# Side-chain replacements in a minibinder against a Marinobacter antitoxin domain protein

The target was an antitoxin Xre/MbcA/ParS-like toxin-binding domain-containing protein from Marinobacter, and the binder was a helical minibinder of 65 residues. All structures and outcomes here were computed, and no affinity was measured.

Target sequence: MSSESTDRTLTQNDQIGLRTVIRIMDKWGLDTACQAQLIHVDSETLSSPQSLPCFNNEQRSRVSYLLNIHASLRDLFQNPENQYGFMSAVNHNPPFYGQSPLDLILSGEPSALKEVFYHLERVKYGQ

Starting design: MSYLYEELARLFEELAEAVEKEDLESALEVLKEIMEVARKNFKDDEDIIEEIYAAGMSIIEKAAN

Modelled complex:
Amino acid sequence: MSSESTDRTLTQNDQIGLRTVIRIMDKWGLDTACQAQLIHVDSETLSSPQSLPCFNNEQRSRVSYLLNIHASLRDLFQNPENQYGFMSAVNHNPPFYGQSPLDLILSGEPSALKEVFYHLERVKYGQ
Amino acid sequence: MSYLYEELARLFEELAEAVEKEDLESALEVLKEIMEVARKNFKDDEDIIEEIYAAGMSIIEKAAN
């Protein structure tokens, strides 16, 4: 009897989502510790995504926002240099208030990912 | 507002269902839809596009084992 058989209800979707956002976070220059912090998984899970039993609701929400943030950045910036520059540059507008978007999402604030995503969507549609 | 994770998750579930039914033609059509969504949202991010493609093919290949 193993705990893995109990986890047979996990969806491959969470493992696919994890592998995808690891690629995104790598592109943002986040090291393993920052990636683990951001999505609330341990570092060993990042090294072996197939071992993930499934996301809890918080983890799935964070992964969903990361996917949406990256997609919004791709819509807003044709040049990857401008996309990565946006994520790392100090931004004085709400919700950043003198932090970079990366600083904000790594701050530990529970709503940080949502705030970055909605900021990007406002920029994209609200001019 | 579109939530990309939910859209991709639904399509991957459809892919898994087609594979479970051993309906390869439907599975390949669903994979095509997955890749259309991926390219719409990630454009020329080829490493991310390839990761999504590899995930879809892994599901199909697991059924072949």

The starting design lay across a mostly helical face of the target. On binder helix 1, Tyr5 hydrogen-bonded to target Asp14 and rested against Arg60, Val63, Ser64 and Leu67. On helix 2, Phe42 met target His70 and Ala71. Further along the binder, Asp44, Asp45, Asp47 and Glu51 formed salt bridges with a basic patch comprising target Arg19, Arg23, Lys27 and Arg74.

Each candidate was built on, and compared with, the best design so far, called the reference.

## 1. Y5K/E51W/A55M

Note on Y5K/E51W/A55M: predicted binding went down sharply. The binder gave up the Tyr5 ring and hydroxyl, the Glu51 charge that paired with target Arg19 and Arg23, and the small Ala55 beside target Ile16. The candidate could not be placed reliably, and any of these replacements might have been responsible.

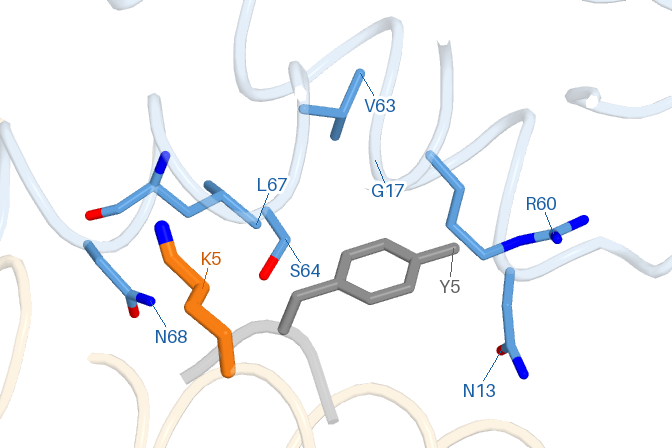
Y5K in superimposed designs near target Arg60, Val63, Ser64 and Leu67, with the old side chain gray, the new one orange and target residues blue. Each close-up shows one of several predicted models, with close polar atoms joined by dashes; some don't hold up in repeat predictions, and the text doesn't count them.

## 2. Y3G/Y5F

Per the model, Y3G/Y5F probably lowered affinity for the target. Binder Tyr3 had only grazed target Asn68. Phenylalanine kept a ring at position 5 but lacked the hydroxyl for bonding to target Asp14. That was a plausible cause, although the pose was uncertain and the replacements were not separated.

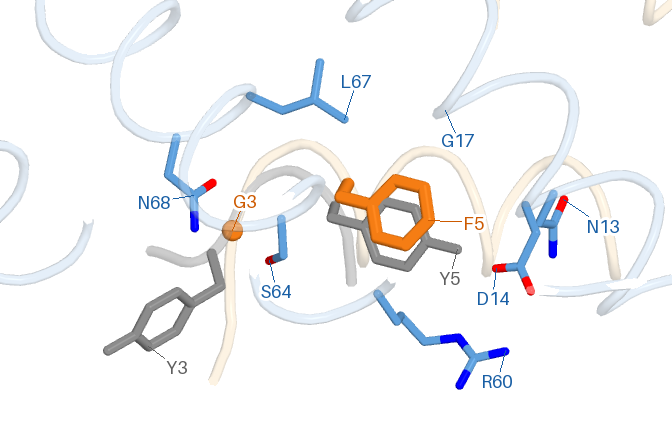
Y3G and Y5F with target Asp14, Arg60, Leu67 and Asn68.

## 3. Y3Q/Y5F/A55L

Predicted engagement of the target by the Y3Q/Y5F/A55L candidate waned greatly. The binder again lost the Tyr5 hydroxyl, now with glutamine at position 3 and a larger side chain where Ala55 had met target Ile16. Crowding there was conceivable, but no dependable pose emerged to show it.

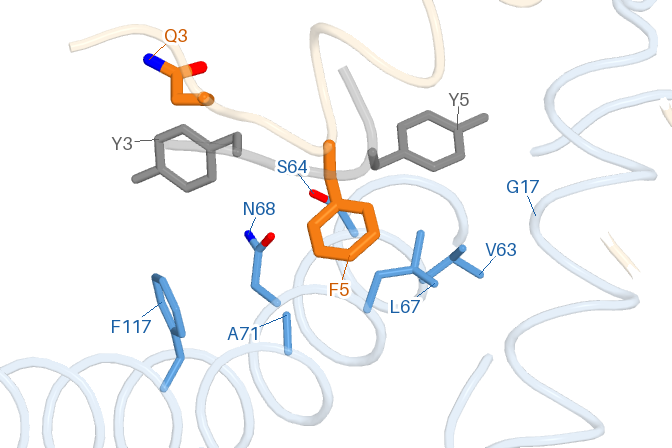
Y3Q and Y5F in superimposed designs near target Ser64, Leu67 and Asn68.

## 4. D44E/D47M/E51P

For D44E/D47M/E51P, the predicted outcome was a large loss of affinity. Binder positions 47 and 51 lost the charges that had paired with target Lys27, Arg19 and Arg23, while the acid facing Arg74 grew longer. Proline, lacking a backbone NH, may also have disturbed helix 3. The model found no convincing placement.

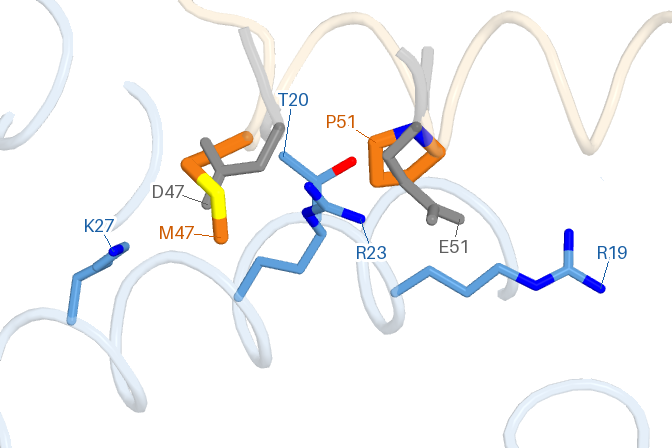
D47M and E51P with target Arg19, Arg23 and Lys27.

## 5. M1F/L8F

The takeaway for M1F/L8F was that predicted binding improved greatly. Binder Met1 had touched target Phe117 and Tyr118; Phe1 lay against Phe117 alone, perhaps benefiting from contact between aromatic rings. Position 8 had no lasting target contact before or after, so any effect was probably indirect. Binder Leu4 also settled against target Asn68, and Asp47 against Lys27. Neither replacement could be credited alone, and both entered the reference.

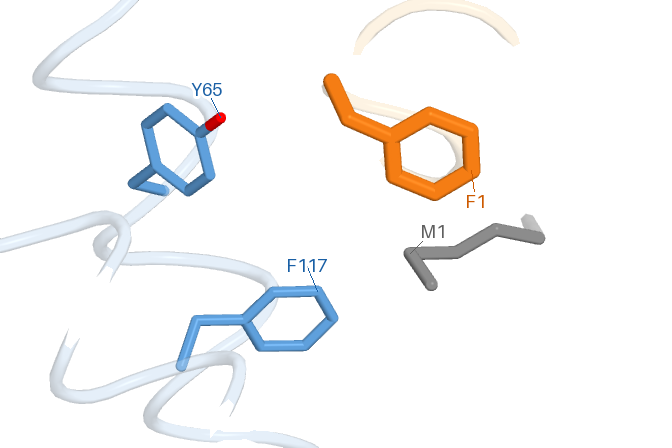
M1F in superimposed designs beside target Tyr65 and Phe117.

## 6. F42M/D44E/D47E

The binder was altered by F42M/D44E/D47E, and its predicted grip loosened severely. A flexible chain replaced the ring against target His70 and Ala71, and the acids paired with target Arg74 and Lys27 each gained a methylene. Conserving charge was not enough in this combination, but the uncertain pose left open whether ring shape or acid length mattered.

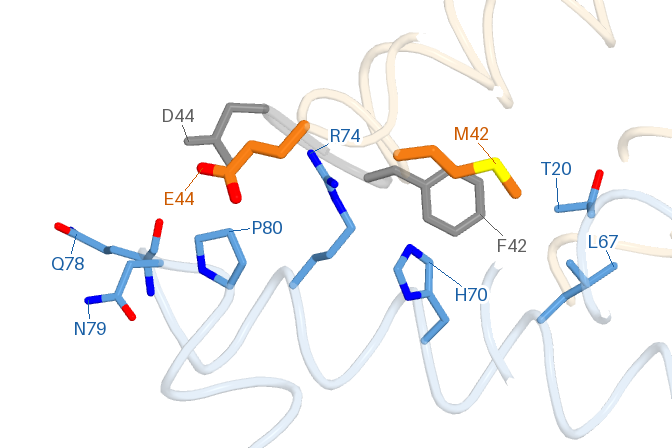
F42M and D44E with target Thr20, Leu67, His70 and Arg74.

## 7. Y5S

With Y5S, predicted binding went down steeply. In the reference, binder Tyr5 hydrogen-bonded to target Asp14 and the Asn13 backbone while covering Arg60, Val63, Ser64 and Leu67. Serine offered a hydroxyl without the reach or surface of the ring, and no reliable pose remained. This single replacement showed that the design depended heavily on Tyr5.

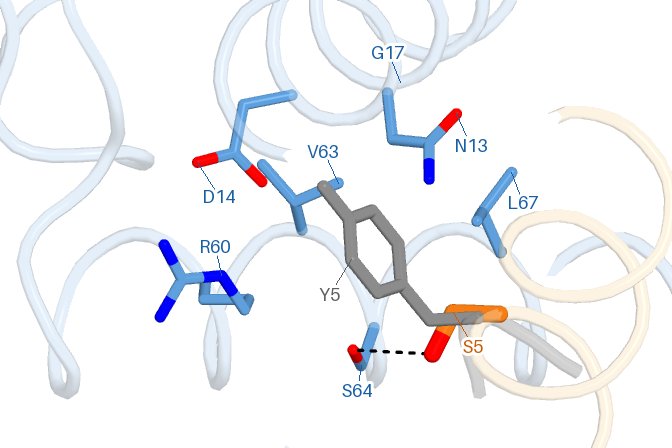
Y5S with target Asn13, Asp14, Arg60 and Leu67.

## 8. E20D/D47Y/I59V

According to the model, E20D/D47Y/I59V probably lowered affinity a great deal. Binder Glu20 had brushed target Ser5, whereas Asp20 formed a salt bridge with Arg8. However, Tyr47 lay against target Lys27 without the former charge pairing, Val59 lost the contact isoleucine had made with target Gln12, and binder Leu4 no longer nestled against Asn68. The new bridge apparently could not offset these losses.

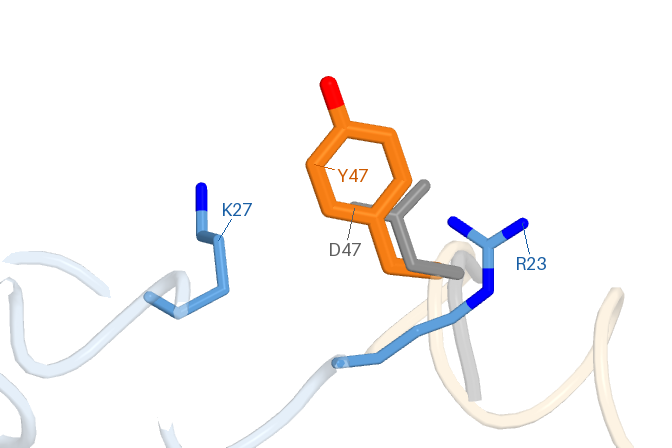
D47Y with target Arg23 and Lys27.

## 9. L4R/E20A/D45N

Modelled engagement by the L4R/E20A/D45N candidate waned markedly. Arginine put a long, charged chain where binder Leu4 had met target Asn68, and alanine shortened a marginal contact residue. Asparagine neutralized binder Asp45, which had paired with target Lys27 and hydrogen-bonded to His70. With no trustworthy pose, the cause stayed unresolved.

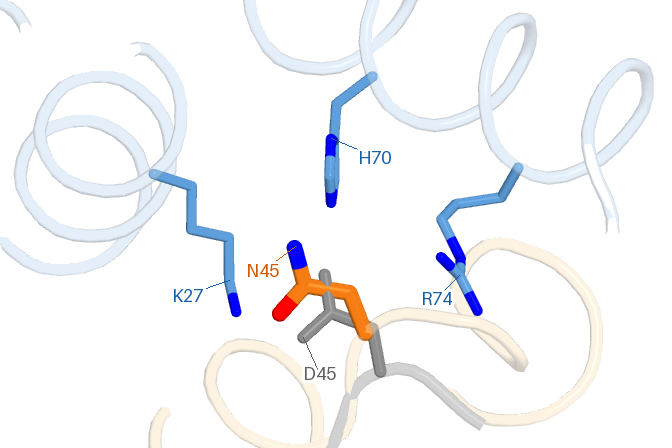
D45N in superimposed designs near target Lys27, His70 and Arg74.

## 10. Y3G/E20K/D45L

For Y3G/E20K/D45L, the prediction was a gain of affinity. Binder Gly3 still only grazed target Asn68, and Lys20 made no persistent contact. Leu45 gave up the aspartate's bonds to target Lys27 and His70 and lay against Arg23 and Lys27, whose long carbon stems can suit a nonpolar neighbor.

The pose shifted as well. Binder Glu6 gained a hydrogen bond to target Ser64, and Lys40 a backbone hydrogen bond with Arg74. Binder Tyr5 left Val63 and traded its bond to the Asn13 backbone for packing against that residue. The gain belonged to the whole set, which became the reference.

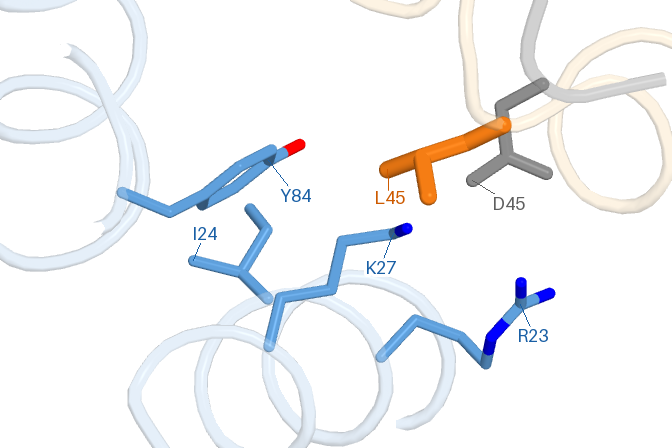
D45L in superimposed designs near target Arg23, Ile24, Lys27 and Tyr84.

## 11. L4A/K40A

The takeaway for L4A/K40A was that predicted binding deteriorated badly. Binder Leu4 had rested on target Leu67 and made a backbone hydrogen bond with Asn68, as Lys40 had with Arg74. Alanine can retain backbone bonds, so lost side-chain packing was a reasonable suspect, though the candidate could not be positioned with confidence.

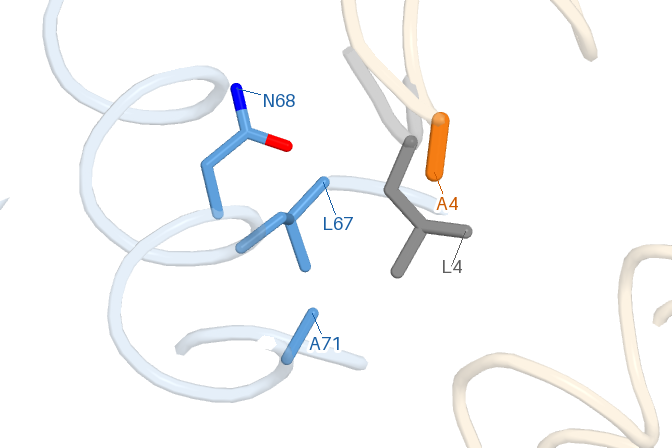
L4A with target Leu67, Asn68 and Ala71.

## 12. F12S/D47W

When the binder was altered by F12S/D47W, its predicted grip loosened. Ser12 hydrogen-bonded to target Asn13, which Phe12 had only skimmed, but binder Tyr5 lost its packing there. Trp47 surrendered the aspartate's salt bridge, by then with target Arg23, and found no stable partner. New contacts from binder Asn41, Leu45 and Glu46 to target Arg74, Ile24 and Arg23, respectively, seemingly did not compensate.

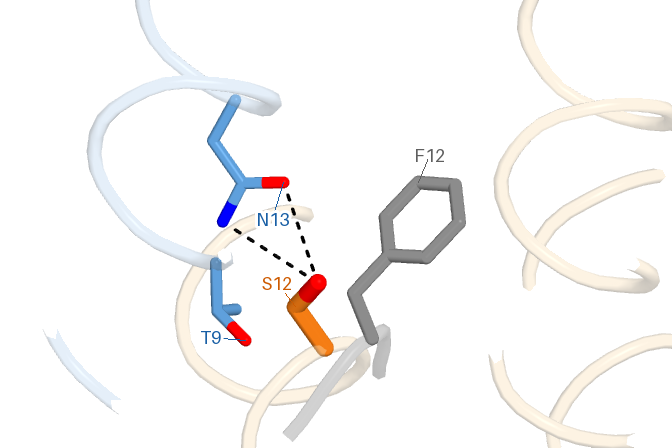
F12S with target Thr9 and Asn13.

## 13. F1V/A9V/F12L

With F1V/A9V/F12L, predicted binding went down. Binder Val1 lost the contact with target Phe117, Val9 sat more closely against Asn13 than alanine had, and Leu12 remained marginal. Binder Lys40 gained a salt bridge with target Asp75, while Glu51 left Ile16. The result was consistent with a need for reach at position 1, without isolating it.

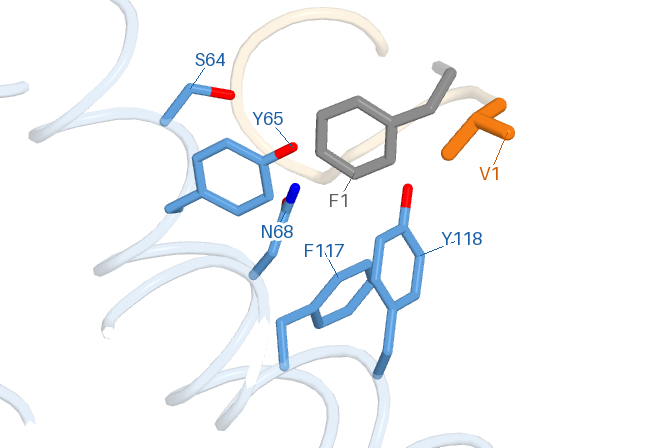
F1V with target Tyr65, Phe117 and Tyr118.

## 14. Y5I/E6P

The model indicated that Y5I/E6P probably lowered affinity substantially. Binder Ile5 touched target Val63 and Leu67 but lost the tyrosine's contacts with Asn13, Asp14, Arg60 and Ser64. Pro6 lost the hydrogen bond to Ser64, and binder Leu4 its backbone bond with Asn68. Nonpolar contact alone seemed a poor match for this partly polar site.

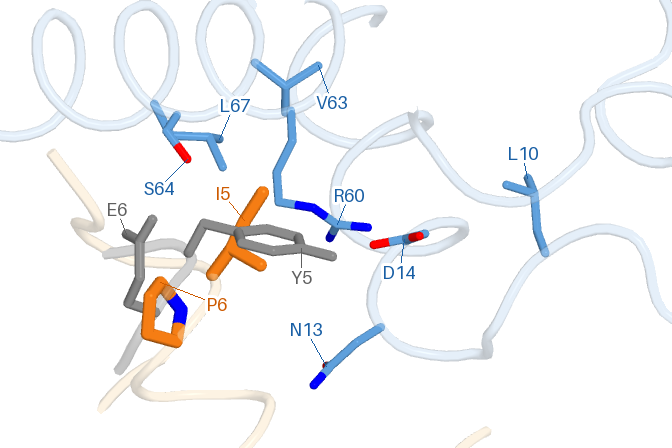
Y5I and E6P with target Asp14, Val63, Ser64 and Leu67.

## 15. F42K

Predicted engagement by the F42K candidate waned drastically. Binder Phe42 had nestled among target Thr20, Leu67 and His70. Lysine presumably filled that space poorly and brought positive charge toward an already basic region. No firm pose was available to confirm the mechanism, but this replacement alone produced the loss.

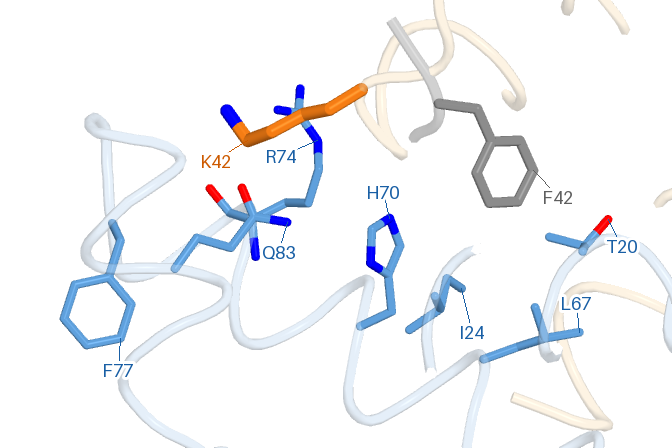
F42K in superimposed designs near target Thr20, Leu67, His70 and Arg74.

## 16. Y5E

For Y5E, the computed outcome was a large loss of affinity. Binder Glu5 lost the ring's packing and placed a negative charge near target Asp14, turning a hydrogen bond into likely repulsion. Binder Glu6 also lost its bond to target Ser64, and Glu51 its contact with Ile16. Like the earlier replacements here, glutamate could not supply both a broad ring and a hydrogen-bond donor.

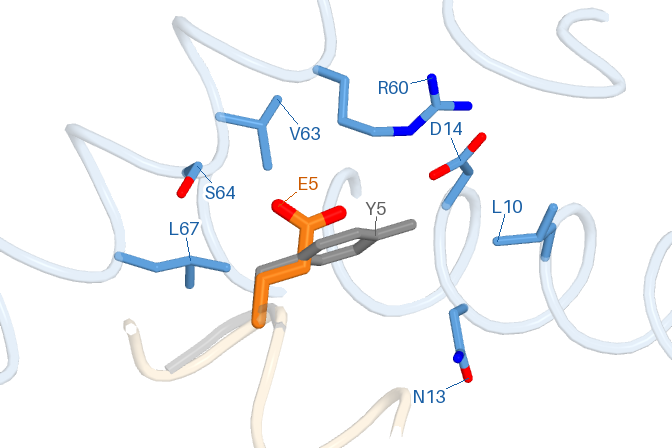
Y5E with target Asp14, Arg60, Ser64 and Leu67.

## 17. L45E/I48Y/A55Q

The takeaway for L45E/I48Y/A55Q was that predicted binding deteriorated sharply. Binder Leu45 had lain against target Arg23 and Lys27, Ile48 against Arg19, Thr20 and Arg23, and Ala55 lightly against Gln12 and Ile16. An acid at 45 looked complementary, but the bulkier residues at 48 and 55 may have fitted poorly. The pose was too uncertain to tell.

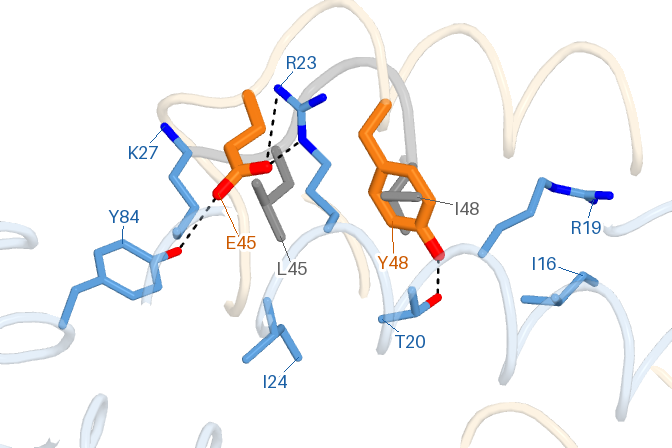
L45E and I48Y with target Arg19, Thr20, Arg23 and Lys27.

## 18. E13L

The binder was altered by E13L, and its predicted grip tightened. Glu13, on helix 1, had no regular target contact, whereas Leu13 lay against target Thr9 and Leu10, probably burying additional nonpolar surface. Binder Tyr5 exchanged packing against target Asn13 and Leu67 for Asp14 and Phe55, and gained a hydrogen bond to Arg60. This candidate became the reference.

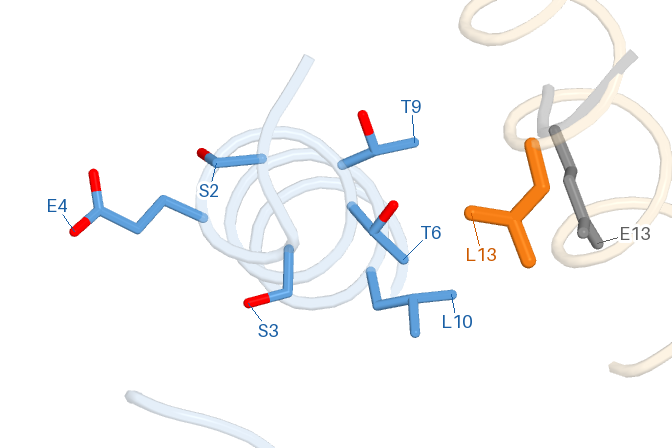
E13L with target Thr6, Thr9 and Leu10.

## The resulting design

The best design was candidate 18, carrying M1F/Y3G/L8F/E13L/E20K/D45L. Its predicted binding was far better than that of the start, and its interface was modelled with confidence.

Final sequence: FSGLYEEFARLFLELAEAVKKEDLESALEVLKEIMEVARKNFKDLEDIIEEIYAAGMSIIEKAAN

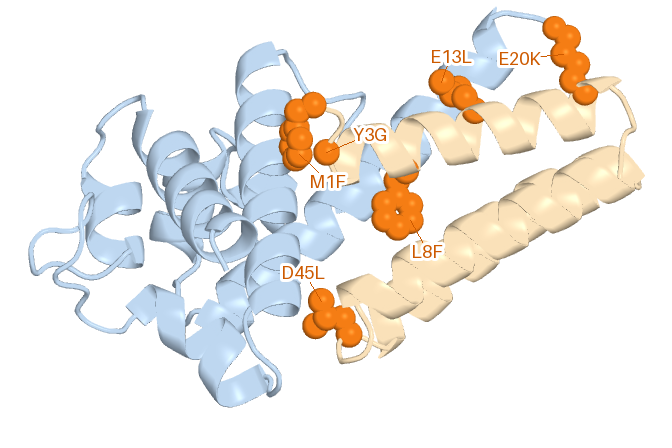
The whole final complex, with the target pale blue, the binder pale orange and side chains differing from the start as orange spheres.

## What the target wanted from a binder

The predictions most clearly favored tyrosine at binder position 5, combining a ring with hydrogen bonding at target Asp14 and Arg60; phenylalanine at 42, against target Thr20, Leu67 and His70; and leucine at 13, against target Thr9 and Leu10. Single replacements supported each choice.

Evidence from combined replacements favored an aromatic residue at binder position 1 beside target Phe117, leucine at 4 beside Leu67, and aliphatic residues at 45 and 48 along the stem of Arg23. It also favored keeping binder Asp44, Asp47 and Glu51 opposite target Arg74, Arg23 and Arg19, respectively, and a small residue at 55.

The predictions argued against small or acidic residues at binder position 5 and lysine at 42. More tentatively, they disfavored removing the Tyr5 hydroxyl, putting proline in the contacting helices, and trading the acids of helix 3 for bulky neutral side chains.